A protein surface that mixes nonpolar side chains with exposed backbone poses a double problem. A binder must cover the greasy groups while replacing the hydrogen bonds that buried polar groups would otherwise make with water. Here a nanobody faces such a site, built from helices, strands and loops, on a DUF3768 domain-containing protein from Rhodobacterales. All structures are computer models, and the effects on binding are predicted from them rather than measured.

Target sequence: MQNTAEVPVDFRTALVDETPESIARFKLVGEQNDRFRNTWGADFTIPGQIVQTNGVAALSFAWQAKIMTTVMQFSEFTEDNDPYLKRDFGAFALTIDGKTEHFLWKVDLYDRDYRYGTDDDANPDVTRRVLTLMLSTDY

Starting nanobody: QLQLVESGGGLVQAGGSLRLSCTASGSSTMTGWFRQGPGKEREFVAVIDWSEGSTYYVDSVKGRFTISRDNAKNTLYLQMNSLKSEDTAVYYCAAIKDGLTIQIYWGKGTRVTVSS

This is the structural model for those sequences.
Amino acid sequence: MQNTAEVPVDFRTALVDETPESIARFKLVGEQNDRFRNTWGADFTIPGQIVQTNGVAALSFAWQAKIMTTVMQFSEFTEDNDPYLKRDFGAFALTIDGKTEHFLWKVDLYDRDYRYGTDDDANPDVTRRVLTLMLSTDY
Amino acid sequence: QLQLVESGGGLVQAGGSLRLSCTASGSSTMTGWFRQGPGKEREFVAVIDWSEGSTYYVDSVKGRFTISRDNAKNTLYLQMNSLKSEDTAVYYCAAIKDGLTIQIYWGKGTRVTVSS
């Protein structure tokens, strides 16, 4: 049984002047971003692509697999990195065999052709997500 | 078109062993095993580099699980020893192809239940 008395408050300073409709839209976009990232694109109702920079692509498969699982399970969202509750950005470090590297991930929302920003971000029919994996120095 | 078929799942007592197999039709750069436990996200378990044979394991299975391959049979194995209840999951074979667009091909999964 969940302890409901300790459910985190999702207050955000950036949202103080937003309408309830705007906040609801941000939360819906965040839920769709979660579904895309947590399933690594296997939920076809939230279409998109996962891409990596040349720097990440040059790493061994062990690094790339650990990056994948870390990003799929990422939960360190704060007001600083997630001011609008969209869960579209994160930073993390990994150490493998004594070597430490720093990474970022981000989700950007495009139109159906991946050419321009989406016209309707909460509508997965016209929106295509791109989850980008990068070294922190690639940003 | 890469297809992956897992087998070998089942019910096993804690402390026991189980060996999973995955047969792939086609080529890939790396292959591995992922799992999804009840109420959890899919997580990485083990991978092997098809060309170099290098392996990497999630910390929770190191020393207990061994990934291996038989190139002649196009078959990937996961030997799971000293099984624990937290190893209960659907186990997926995955093939990952290199590129700036990451392509992952998933099998249908095989269920492993570890009973106390």

Numbering runs sequentially along each chain, without an antibody numbering scheme. Each step mutates the current lead, the best-ranked nanobody so far.

## Step 1: Ile102Asn

Binder Ile102 pairs its backbone with that of target Ile50 and packs against target Ile50 and Gln52. Ile102Asn ranks worse and is dropped. The variant cannot be placed reliably, but a polar amide probably substitutes poorly for this hydrocarbon packing.

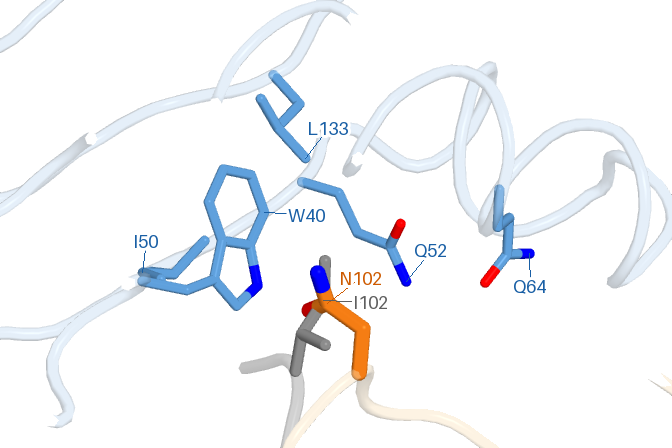
Ile102Asn laid onto the earlier pose, with the old side chain gray, the new one orange, and target residues including Ile50 and Gln52 blue. These views use one predicted model apiece and draw its polar contacts as dashes; the discussion ignores those that don't recur across predictions.

## Step 2: Thr101Trp

Thr101Trp enlarges a residue that only grazes target Ile50 and Val51. Predicted affinity decreases, so threonine stays. No dependable pose emerges; the indole may be too bulky between binder Leu100 and Ile102, which both pair with the target backbone.

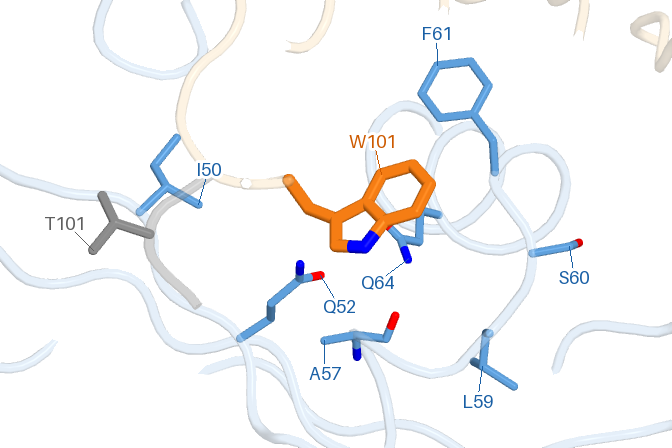
Thr101Trp laid onto the earlier pose, with target Ile50, Gln52 and Phe61.

## Step 3: Thr101Leu and Ile104Thr

Thr101Leu alters the same light contact, while Ile104Thr shortens a side chain resting on target Trp40. The pair is expected to hurt and is set aside. Its binding geometry is uncertain, and neither mutation can be blamed alone.

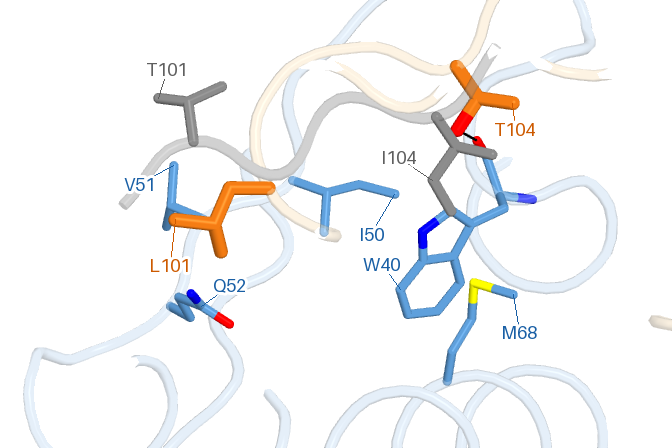
Thr101Leu and Ile104Thr, with target Trp40, Ile50 and Val51.

## Step 4: Ile96Val

Ile96Val trims a carbon from a residue that brushes target Met68. It ranks worse, and isoleucine remains. With no trustworthy pose and so faint an original contact, the loss is not readily explained.

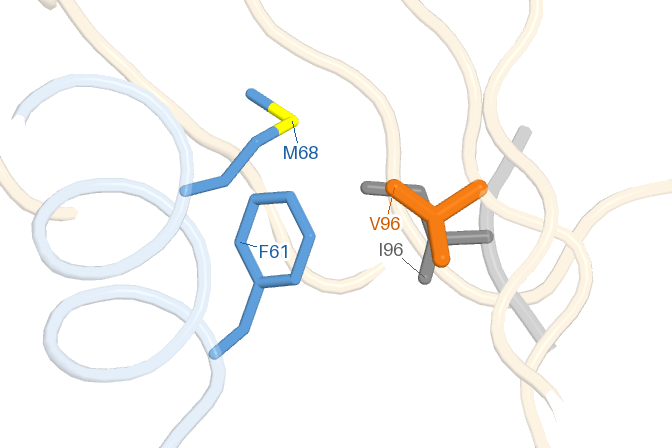
Ile96Val, with target Phe61 and Met68.

## Step 5: Met30Ile and Thr101Glu

Met30Ile changes a residue lying against target Phe61, and Thr101Glu one at the edge of target Ile50 and Val51. Predicted affinity is about the same, so the current lead stands. Binder Ile30 keeps the ring contact, while Glu101 hydrogen-bonds to target Gln49 and packs against it and Val51. The cost of desolvating a carboxylate may offset these additions.

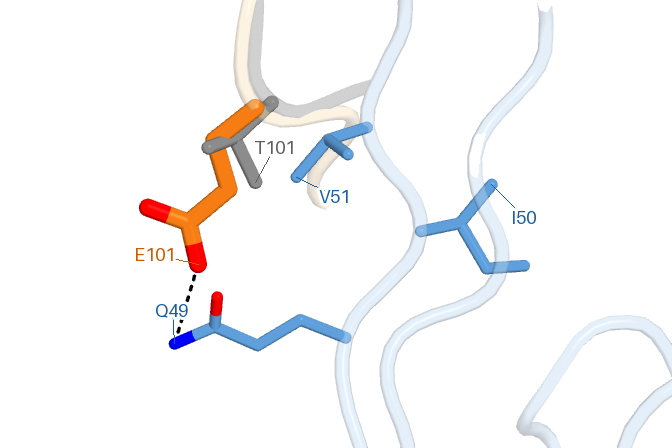
Thr101Glu, with target Gln49, Ile50 and Val51.

## Step 6: Met30Gln

Met30Gln puts an amide where methionine meets target Phe61. The variant ranks about level and is not adopted. Glutamine still lies against the ring, suggesting that this position tolerates some polarity.

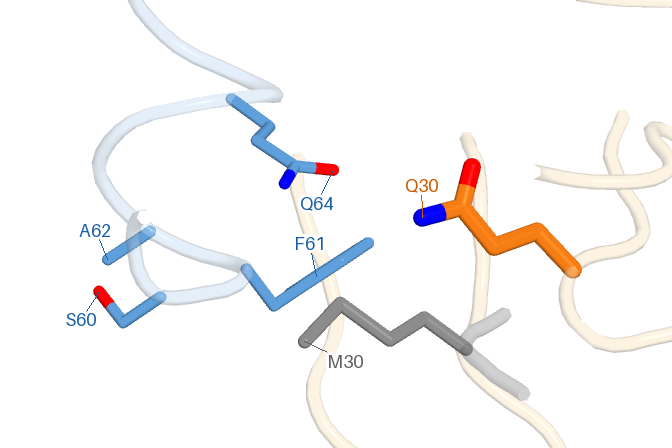
Met30Gln, with target Phe61, Ala62 and Gln64.

## Step 7: Ile102Asn and Ile104Met

Ile102Asn alters the residue on target Ile50 and Gln52, and Ile104Met the one on target Trp40. Together they rank worse and are discarded. No reliable pose is available, though step 1 suggests that the asparagine could suffice to explain the loss.

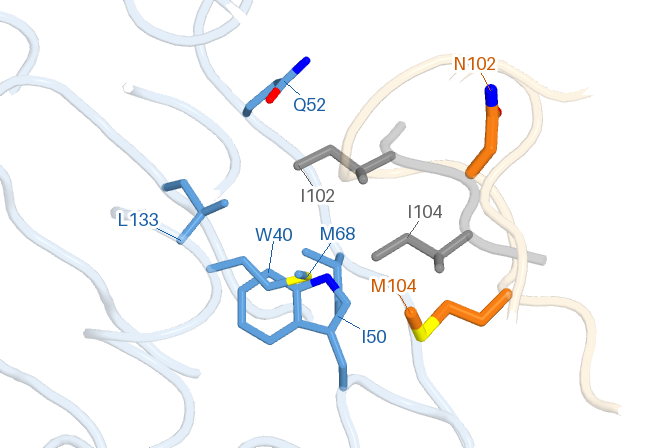
Ile102Asn and Ile104Met, with target Trp40, Ile50 and Gln52.

## Step 8: Met30Ile and Thr101Val

Met30Ile, beside target Phe61, is combined with Thr101Val, which removes a hydroxyl near target Ile50 and Val51. The ranking hardly moves, and neither is kept. Binder Ile30 retains the ring contact and Val101 skims target Gln49, Ile50 and Val51, so the hydroxyl seems dispensable.

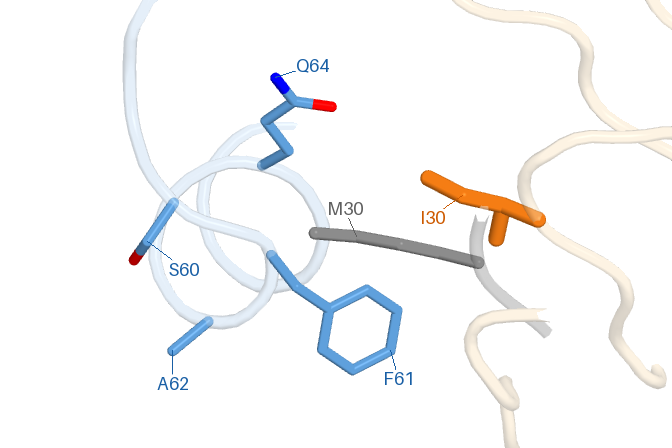
Met30Ile, with target Phe61, Ala62 and Gln64.

## Step 9: Met30Ile and Gly99Asp

Met30Ile again changes a neighbour of target Phe61, while Gly99Asp adds a side chain where the binder backbone hydrogen-bonds to target Gln52. Predicted affinity decreases, leaving the current lead in place. The pose is unresolved. Because Met30Ile is tolerated in other pairings, suspicion falls on replacing glycine, whose conformational freedom the loop may need.

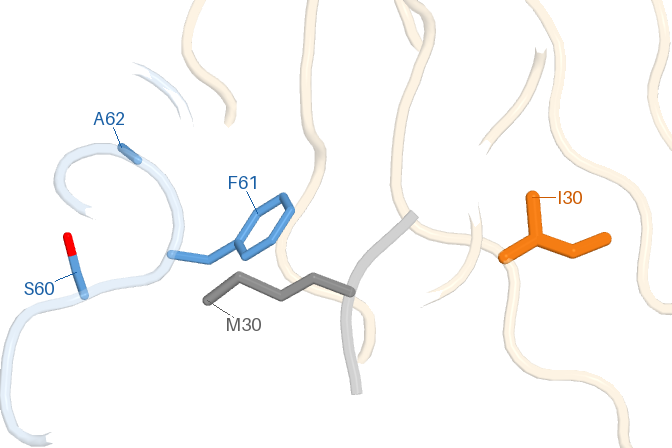
Met30Ile laid onto the earlier pose, with target Ser60, Phe61 and Ala62.

## Step 10: Asp49Val

Asp49Val replaces a charged residue that has no persistent contact with the target. It ranks better and becomes the current lead. Binder Val49 now packs against target Phe61, as does binder Asp98. A small hydrocarbon probably suits the aromatic ring better than a strongly hydrated carboxylate does.

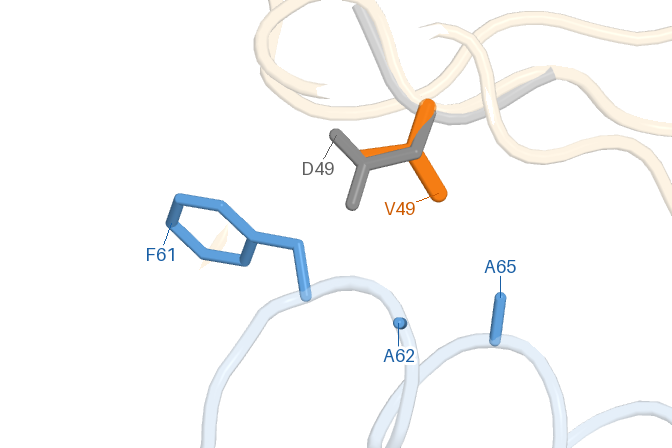
Asp49Val, with the old binder laid onto the new pose beside target Phe61, Ala62 and Ala65.

## Step 11: Tyr56Ala and Asp98Leu

Tyr56Ala removes a side chain that hydrogen-bonds to the backbone of target Ala62 and covers target Ala65 and Lys66. Asp98Leu changes a contact with target Phe61. The net predicted effect is neutral, and the pair is not carried forward. Binder Ala56 meets target Thr69, Leu98 meets target Phe61 and Gln64, and Met30 gains target Met68. A loss at one position may cancel a gain at the other.

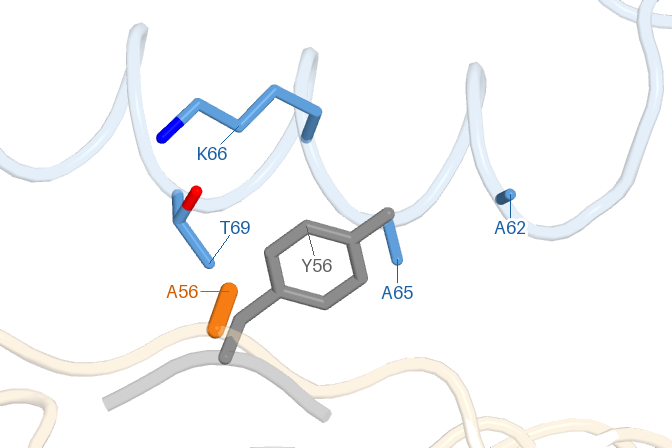
Tyr56Ala, with target Ala62, Ala65, Lys66 and Thr69.

## Step 12: Thr29Asp and Ile104Thr

Thr29Asp and Ile104Thr change residues resting on target Phe61 and Trp40, respectively. Predicted affinity increases, and both join the current lead. Binder Asp29 stays against its ring, while Thr104 only grazes the tryptophan. Elsewhere, binder Arg42 reaches target Thr39, and binder Asp98 hydrogen-bonds to target Gln52. The gain may reflect a resettling of the interface and cannot be assigned to either mutation.

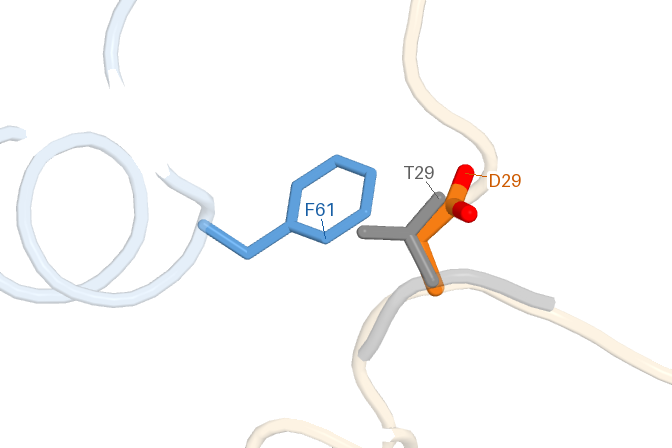
Thr29Asp, with target Phe61.

## Step 13: Val49Ser and Gly99Asp

Val49Ser makes a contact with target Phe61 polar, and Gly99Asp replaces the glycine hydrogen-bonded to target Gln52. This variant ranks far worse and is dropped. Both contacts survive, but others shift: binder Asp29 leaves target Phe61 as binder Met30 and Val47 move onto it, and binder Glu41 loses its packing on target Arg35. Poorer nonpolar cover and a strained loop are both plausible causes.

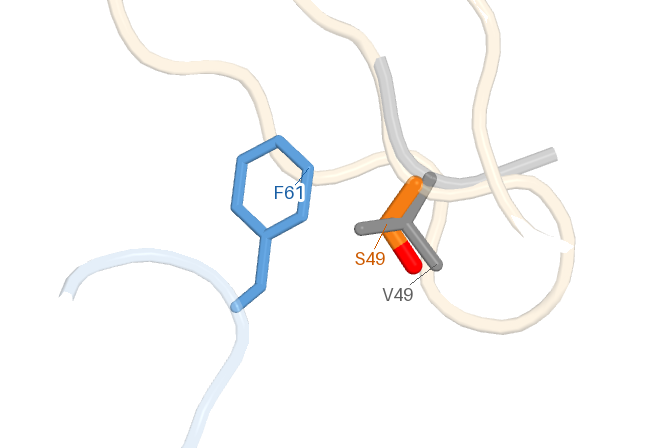
Val49Ser, with the old binder laid onto the new pose beside target Phe61.

## Step 14: Asp98Leu

Asp98Leu, now alone, replaces a residue that hydrogen-bonds to target Gln52 and Gln64 and touches target Phe61. The variant ranks far better and takes over as the current lead. Leucine gives up those bonds and packs against target Phe61 and Gln64, while binder Met30 gains target Met68. The bonds probably fail to repay the cost of burying a charge. In hindsight, Tyr56Ala may mask this benefit in step 11, although the background differs.

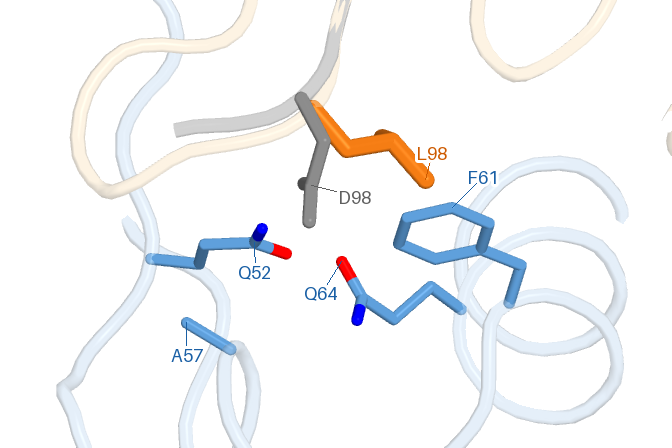
Asp98Leu, with target Gln52, Phe61 and Gln64.

## Step 15: Ile96Pro

Ile96Pro changes a residue that now sits against target Met68. It is expected to hurt greatly, so isoleucine stays. Proline keeps the contact, which points instead to the backbone, where its ring restricts rotation and removes an amide hydrogen.

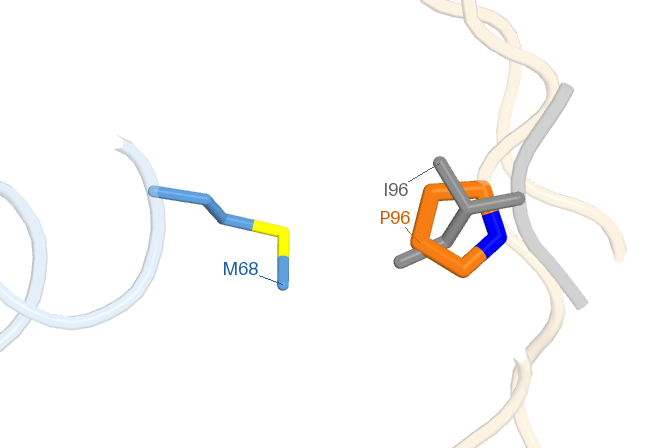
Ile96Pro, with target Met68.

## What the target favors

The best-ranked design comes from step 14. It carries Thr29Asp, Asp49Val, Asp98Leu and Ile104Thr, ranks far better than the start, and has a confidently modelled interface.

Final nanobody: QLQLVESGGGLVQAGGSLRLSCTASGSSDMTGWFRQGPGKEREFVAVIVWSEGSTYYVDSVKGRFTISRDNAKNTLYLQMNSLKSEDTAVYYCAAIKLGLTIQTYWGKGTRVTVSS

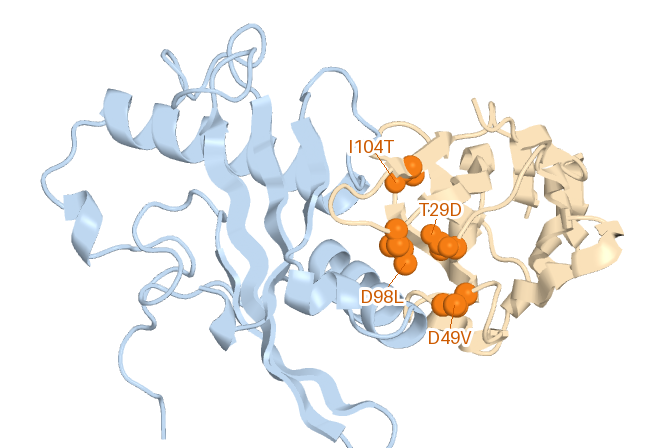
The final complex, with the target pale blue, the binder pale orange, and side chains that differ from the start as orange spheres.

The predictions favor aliphatic side chains at binder positions 49 and 98, where valine and leucine cover target Phe61. Binder Met30, Val47 and Ile96 extend this nonpolar surface over target Met68, and binder Phe34 and Phe44 over target Met72. Binder Tyr56 appears worth keeping. Charge is accommodated in places: binder Asp29 touches target Phe61, and binder Glu41 forms a salt bridge with target Arg35, though it also lies near target Asp43.

The models also favor backbone hydrogen bonds from binder Gly99, Leu100 and Ile102 to the target strand at Ile50 and Gln52, with isoleucine at position 102 and probably glycine at 99. They argue against aspartate at binder positions 49 and 98, asparagine at 102, tryptophan at 101, and valine or proline at 96.